Student: The target is the S1 motif domain-containing protein from Photinus pyralis: MDLNKSLQRINAIGNAVERTVIKVRDMEVGKIYEIEKIKAISTQYGRGIVCEIAGNASIFLPQRMVKEMEENVIDQLNNLRMGVVLNGFLKNDTPKVELITIGN

The starting minibinder is: MALSSSEEQILIQIFEIYLQNYQEFIKQVKKEAKKKKKGGKKKKLTEDEIDDEWEKVADEMLSAALAQLRQQQQ

A model of the two together, with the target as the first chain:
Amino acid sequence: MDLNKSLQRINAIGNAVERTVIKVRDMEVGKIYEIEKIKAISTQYGRGIVCEIAGNASIFLPQRMVKEMEENVIDQLNNLRMGVVLNGFLKNDTPKVELITIGN
Amino acid sequence: MALSSSEEQILIQIFEIYLQNYQEFIKQVKKEAKKKKKGGKKKKLTEDEIDDEWEKVADEMLSAALAQLRQQQQ
Repeated sequence: MDLNKSLQRINAIGNAVERTVIKVRDMEVGKIYEIEKIKAISTQYGRGIVCEIAGNASIFLPQRMVKEMEENVIDQLNNLRMGVVLNGFLKNDTPKVELITIGN
Repeated sequence: MALSSSEEQILIQIFEIYLQNYQEFIKQVKKEAKKKKKGGKKKKLTEDEIDDEWEKVADEMLSAALAQLRQQQQ
């Protein structure tokens, strides 16, 4: 009899989705999204990185960046005031997502 | 505290589906690149080039992962 557990999972998924993920296409170009925490998520299919943003939001980093961000790099970045920014698109229409340090 | 554990479990589940789709995307791109013709102009895509192609569809794949997860929970 698992209906209550199923409902809890369904509700948690809906809440997480609506409040936690900003798609790259929905980012404002040039806007600095200040990062509260960078996390690596490991799965049987590989590794991804999520940036937790103020206001209960999340941005998934492009996979090309993930291979450059080992745990020691992530730890160092989490000690800095960091932002993620969409700086336009490359010639082949690939989004140009970058991590930057925020002064002060 | 239980809420932040639930949110992390949801993120892990989303990434499981999303990264499975990423691995299938890599396989498909590599399969298309293996179409060889005599004449020698074919070039294998680098890992960075494949990842660039993935980022063009990543938002749609994220939406698909979210939809799949909701369907599995019903």

Tutor: Read every binding effect as a prediction, since structures and outcomes alike are computed rather than measured.

Student: I need a binder at least as good as the parent, the best design so far. Does S4L clear that bar?

Tutor: Yes, it is predicted to surpass it, and becomes the parent. Binder position 4 lies in a loop, where neither serine nor leucine steadily touches the target. Elsewhere, nonpolar contacts form with target Ile49 and Val21, while hydrogen bonds to target Gln44 and Thr94 disappear. No direct contact explains the gain.

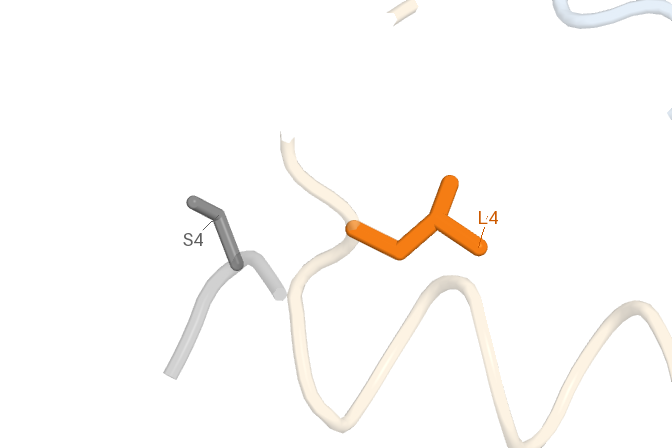
S4L, with the old binder laid onto the new pose, the old side chain gray and the new orange; target residues, otherwise blue, are too distant to draw. The close-ups each come from a single predicted structure, whose polar contacts are dashed; some don't hold up in repeat predictions, and the text doesn't count them.

Student: For L62H, which way does binding move?

Tutor: Downward: predicted binding deteriorates. Leu62, on the binder's second helix, rests against target Val21 and Phe60, whereas histidine keeps only Phe60. A polar ring probably suits this greasy patch less well.

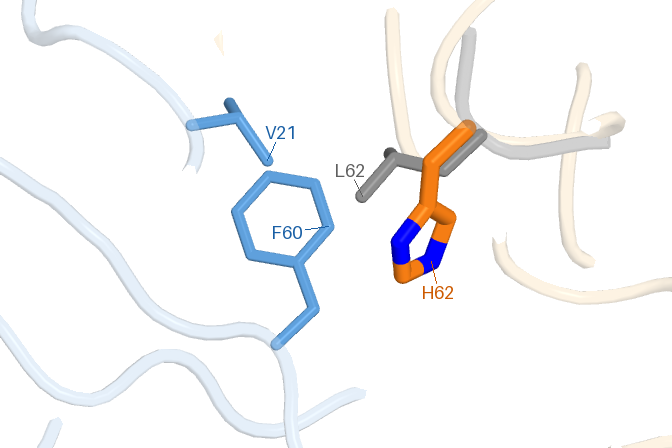
L62H beside target Val21 and Phe60.

Student: True or false: L19N binds less tightly than the parent.

Tutor: True, far less tightly in the prediction. Leu19, on the binder's first helix, lies along target Tyr45, Gly46 and Arg47. Asparagine hydrogen-bonds to the target's Gly46 backbone and Gln63 but loses Arg47. The polar bonds apparently cannot replace leucine's nonpolar fit.

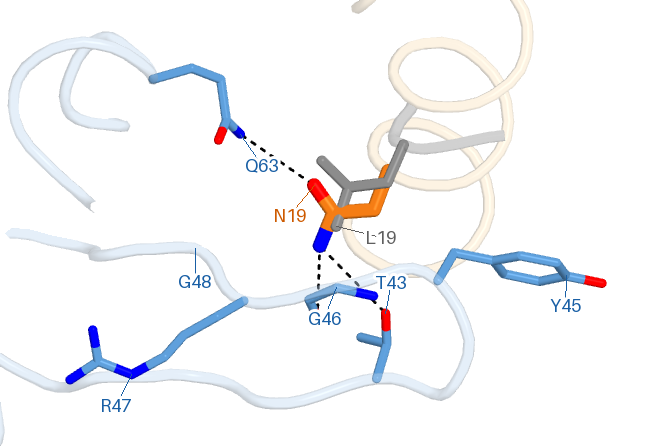
L19N with target Tyr45, Gly46, Arg47 and Gln63.

Student: Should I expect D52A to leave binding intact, or change it?

Tutor: Expect it to stay intact. Asp52, on the binder's second helix, forms a salt bridge with target Arg64, while alanine merely grazes target Asn92 and Thr94. The bridge seems dispensable, but a tie leaves the parent in place.

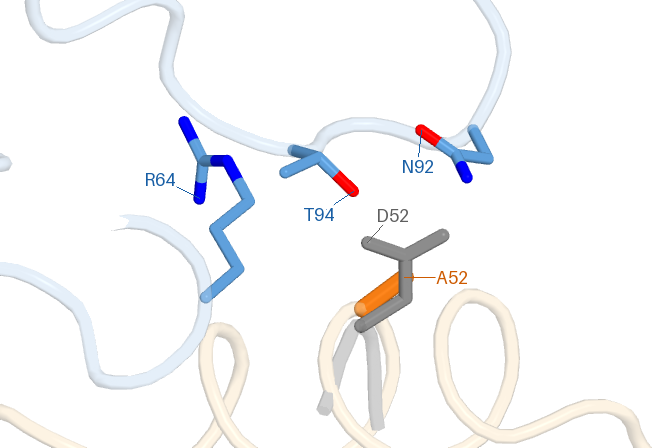
D52A near target Arg64, Asn92 and Thr94.

Student: Is L19T at least as good as the parent?

Tutor: No, it is predicted to fall far short. Threonine hydrogen-bonds to target Thr43 and still meets Tyr45 and Gly46, but loses Arg47. It is probably too short and polar to fill leucine's place.

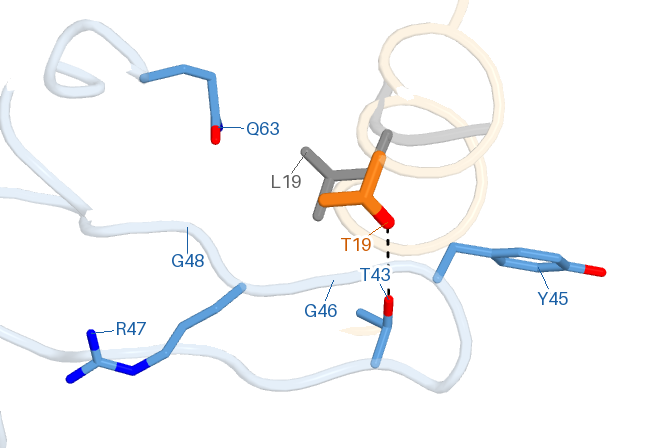
L19T with target Thr43, Tyr45, Gly46 and Arg47.

Student: In which direction does R70K shift binding?

Tutor: Neither, by the prediction. Arg70, late in the binder's second helix, touches target Val17, and lysine finds no lasting partner. That contact appears to add little.

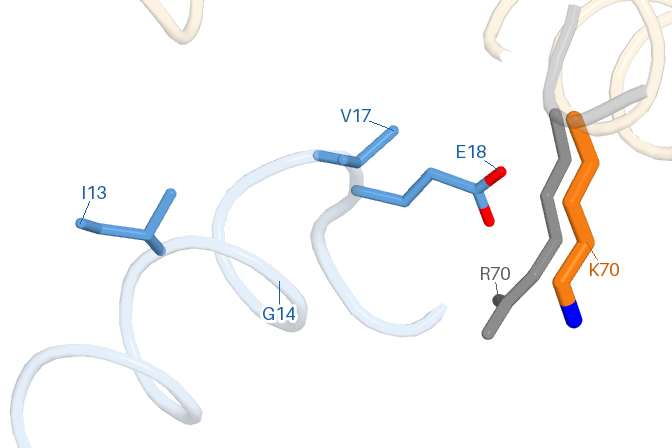
R70K near target Ile13, Val17 and Glu18.

Student: True or false: Q13L+Q23W+D48E weakens binding.

Tutor: True, modelled binding is weaker. Binder position 13 has no stable target contact either way, and Trp23 preserves glutamine's packing and backbone hydrogen bond with target Tyr45. Binder Asp48, however, forms salt bridges with target Arg64 and Lys67, while Glu48 only brushes Arg64. That loss may contribute, but no substitution is tested alone.

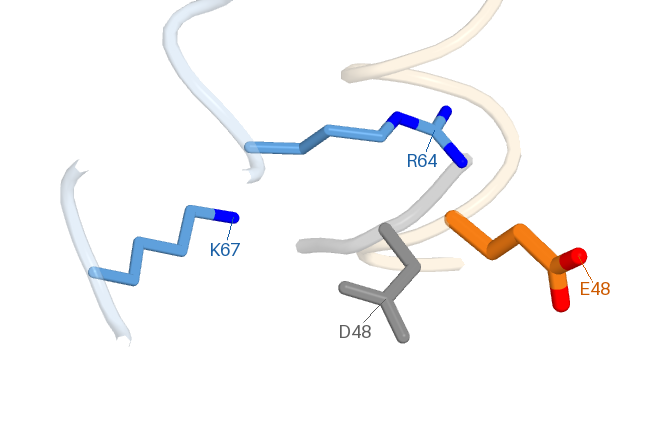
D48E beside target Arg64 and Lys67.

Student: Should I expect L11F+I14P+L62A to change binding?

Tutor: Yes, much for the worse: the predicted complex has no reliable arrangement. In the parent, binder Leu11 meets target Ile41 and Val50, while binder Ile14 and Leu62 share target Phe60. Proline may disrupt the first helix and alanine removes nonpolar bulk, but their effects cannot be separated from phenylalanine's.

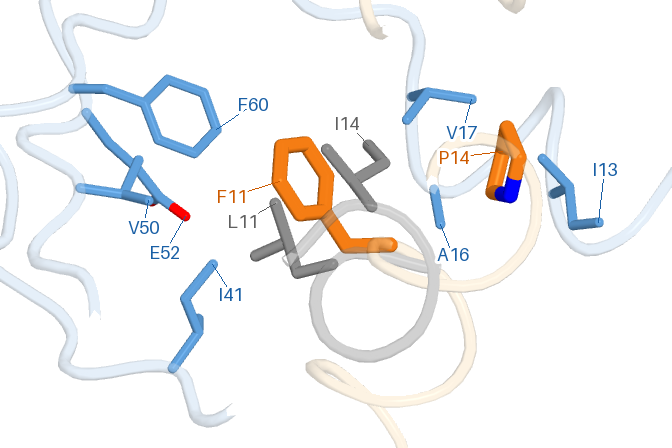
L11F and I14P with target Ile41, Val50 and Phe60.

Student: Does E47T meet the parent's standard?

Tutor: Yes, it is predicted to match it. Glu47, on the binder's second helix, pairs with target Lys67, which threonine scarcely reaches. This salt bridge also looks optional, perhaps because water competes for the charges.

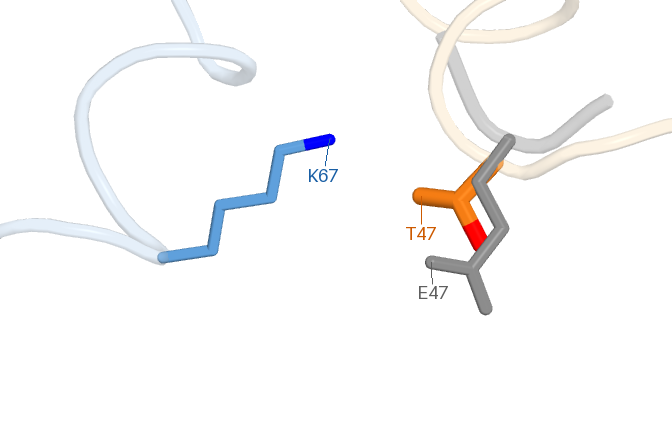
E47T beside target Lys67.

Student: For L19V, what is the direction of any change?

Tutor: Sharply downward in predicted binding. Valine retains target Tyr45 and Gly46 but not Arg47. Binder Phe15 picks up Arg47 while losing target Ile49 and Val50. Being nonpolar is apparently insufficient at position 19 without leucine's reach.

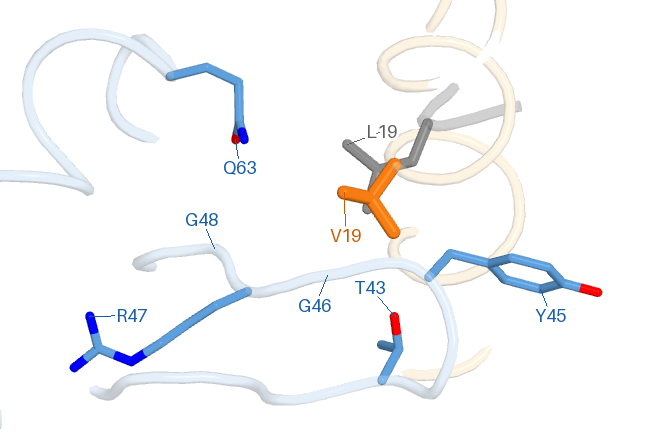
L19V with target Tyr45, Gly46 and Arg47.

Student: True or false: the L19I mutant binds less tightly than the parent.

Tutor: True, though the predicted loss is smaller than with valine. Isoleucine also touches target Tyr45 and Gly46 and misses Arg47. It has leucine's size but branches nearer the backbone, so shape seems to matter too.

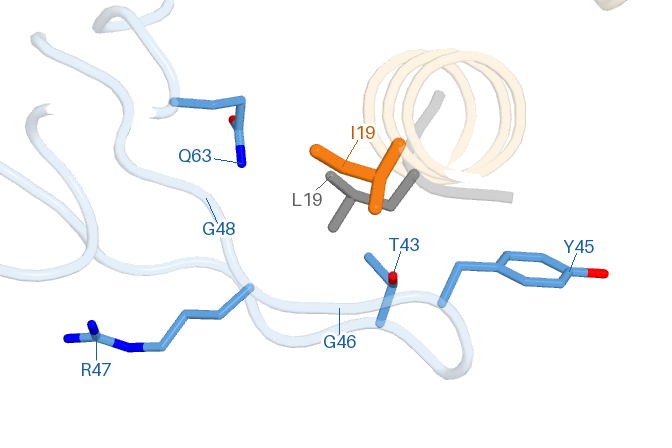
L19I with target Tyr45, Gly46 and Arg47.

Student: Will L11Y leave binding intact, or change it?

Tutor: Change it for the better, the prediction says, so this mutant becomes the parent. Tyr11, on the binder's first helix, keeps leucine's contacts with target Ile41 and Val50, extends to Lys39, Glu52 and Phe60, and hydrogen-bonds to Glu52 and Ser58. A ring tipped with a hydroxyl plausibly suits this nonpolar strand surface and its polar rim.

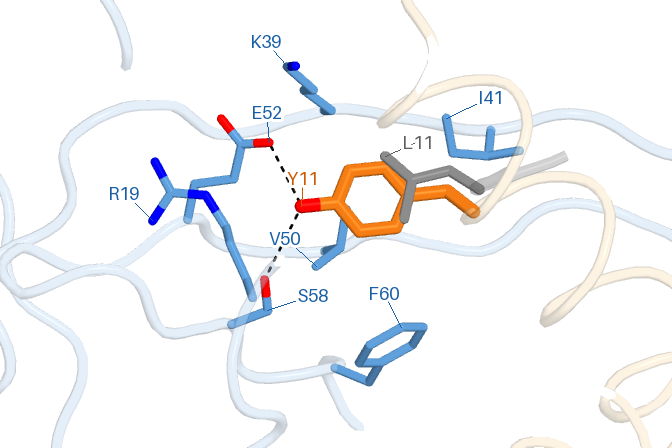
L11Y among target Lys39, Ile41, Val50, Glu52, Ser58 and Phe60.

Student: Does D52Q hold up against this new parent?

Tutor: Yes, computed binding is about equal. Glutamine gives up the salt bridge to target Arg64 but still lies against it, and keeps target Asn92 and Thr94. Again, binder position 52 seems not to need a charge.

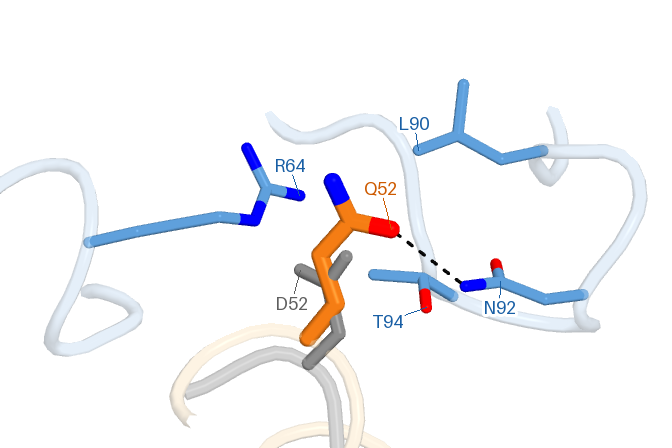
D52Q near target Arg64, Asn92 and Thr94.

Student: Which way does L19E+E55D+D59E take binding?

Tutor: Steeply downward in the prediction, with no dependable placement of the binder. In the parent, binder Glu55 hydrogen-bonds to the backbone of target Gln63, and binder Asp59 to that of target Val24 and Arg25. Altering their lengths could spoil those bonds, though a charge at the sensitive binder position 19 might suffice to explain the loss.

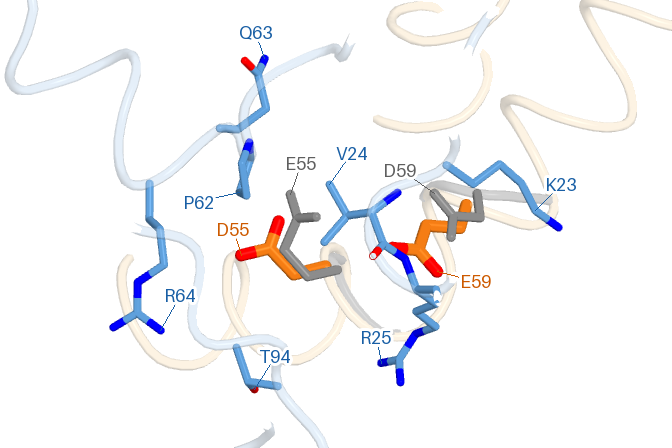
D59E and E55D with target Val24, Arg25, Pro62 and Gln63.

Student: True or false: E16N loosens binding.

Tutor: False; predicted binding is roughly equal. On the binder's first helix, asparagine keeps glutamate's contact with target Thr43 and drops the hydrogen bond to Gln44, seemingly at little cost.

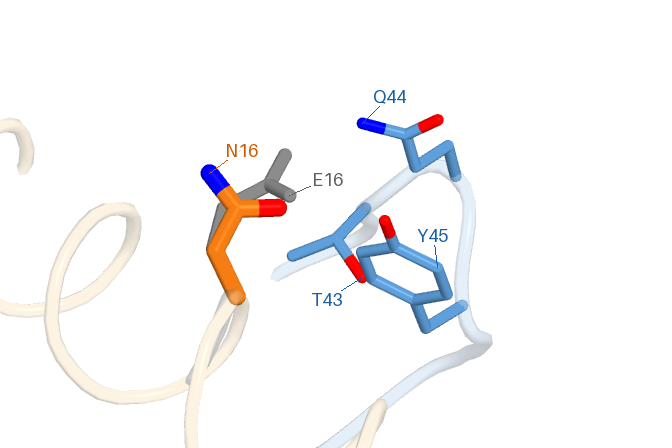
E16N beside target Thr43, Gln44 and Tyr45.

Student: And should I expect E16D to alter binding?

Tutor: No, expect it to remain intact. The shorter acid keeps the bond to target Gln44 and leans on Tyr45 instead of Thr43. This position appears to accept various polar side chains.

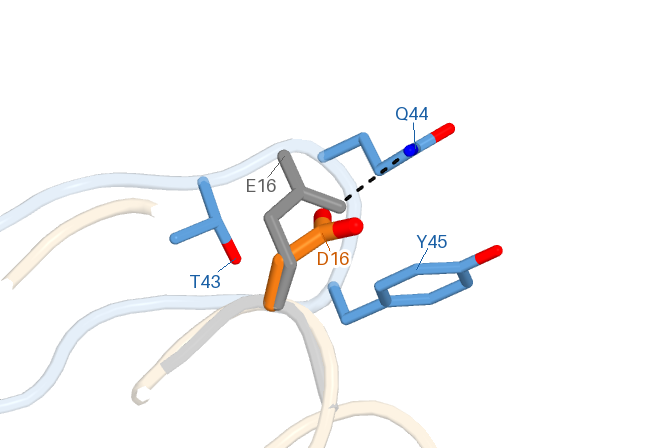
E16D beside target Thr43, Gln44 and Tyr45.

Student: Does I12V+F15A+E16Q clear the parent's bar?

Tutor: No, it is predicted to fall short. Binder Val12 still meets target Ile41, and binder Gln16 keeps target Thr43 without the Gln44 bond. Binder Phe15 spans target Ile41, Gly48, Ile49 and Phe60, whereas alanine reaches only Ile41. That lost coverage is the likeliest cause, though it is not isolated.

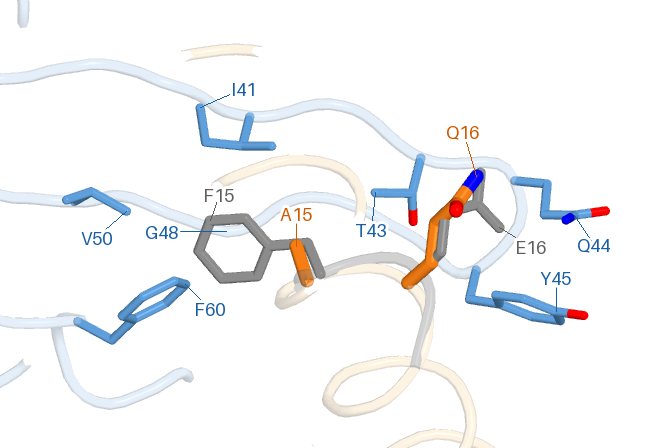
F15A and E16Q with target Ile41, Thr43, Gln44, Gly48 and Phe60.

Student: For I12Q+F15L+Q20L, which way does binding go?

Tutor: Upward: predicted binding improves, making this the parent. Binder Gln12 keeps target Ile41 and adds a hydrogen bond to the Ser42 backbone. Binder Leu15 loses target Ile49 but covers Ile41, Gly48 and Phe60, and binder Leu20 sits against target Tyr45 as glutamine does. Binder Tyr11 loses its bond to target Ser58. The new backbone bond and largely preserved packing may help, but the credit belongs to the set.

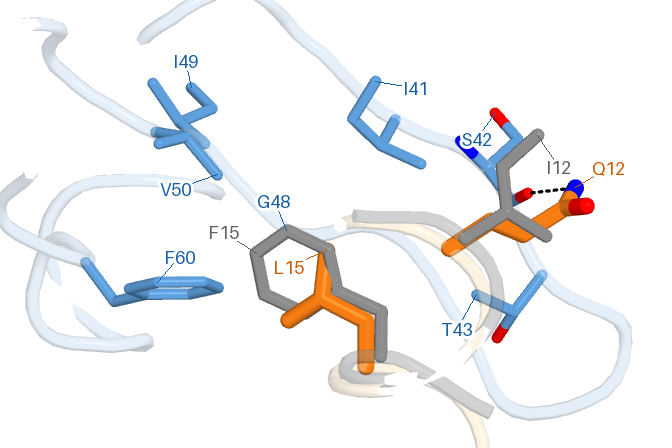
F15L and I12Q with target Ile41, Ser42, Gly48 and Phe60.

Student: True or false: D52E binds less tightly than that parent.

Tutor: False; modelled binding is about the same, so the parent stays. Glutamate trades the salt bridge with target Arg64 for a hydrogen bond to Asn92 and contact with Thr94, consistent with this position's tolerance.

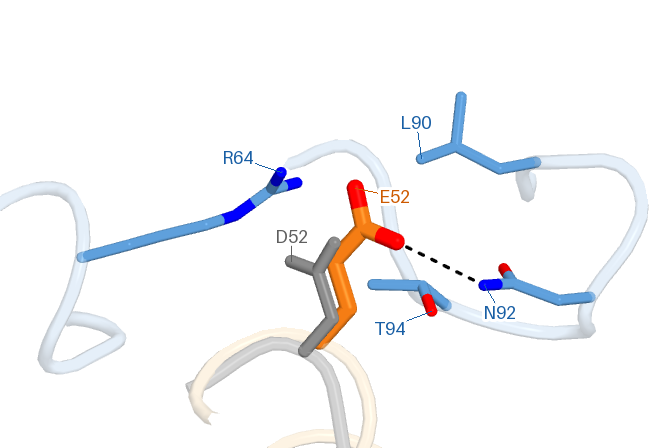
D52E near target Arg64, Asn92 and Thr94.

Student: Which design is best overall?

Tutor: The one carrying S4L+L11Y+I12Q+F15L+Q20L, predicted to bind far better than the start, with a confidently modelled interface: MALLSSEEQIYQQILEIYLLNYQEFIKQVKKEAKKKKKGGKKKKLTEDEIDDEWEKVADEMLSAALAQLRQQQQ

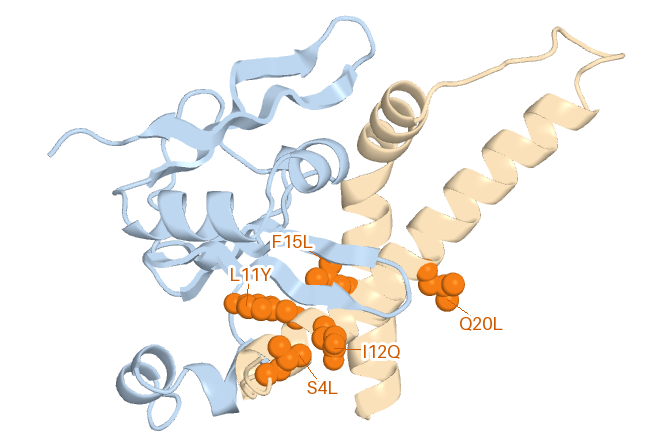
The final complex, with the target pale blue, the binder pale orange and side chains that differ from the start as orange spheres.

Student: What does this target want from a binder?

Tutor: The predictions favor nonpolar coverage of target Ile41, Val50, Phe60 and Val21, with hydrogen bonds around the edge. On the binder, that means tyrosine at 11 reaching target Glu52, and substantial nonpolar side chains at 14, 15 and 62. The clearest preference is binder Leu19 against the target loop from Tyr45 to Arg47. Binder Gln12, Leu15 and Leu20 are favored as a group, and Leu4 for no evident reason. Binder Glu55 and Asp59 hold the target's backbone and seem worth keeping, though neither is varied alone.

The predictions disfavor polar, shorter or differently branched residues at binder position 19, histidine at 62, and combinations that strip nonpolar bulk or put proline in the first helix. Binder positions 16, 47, 52 and 70 tolerate the single substitutions tried, but show no predicted gain from them.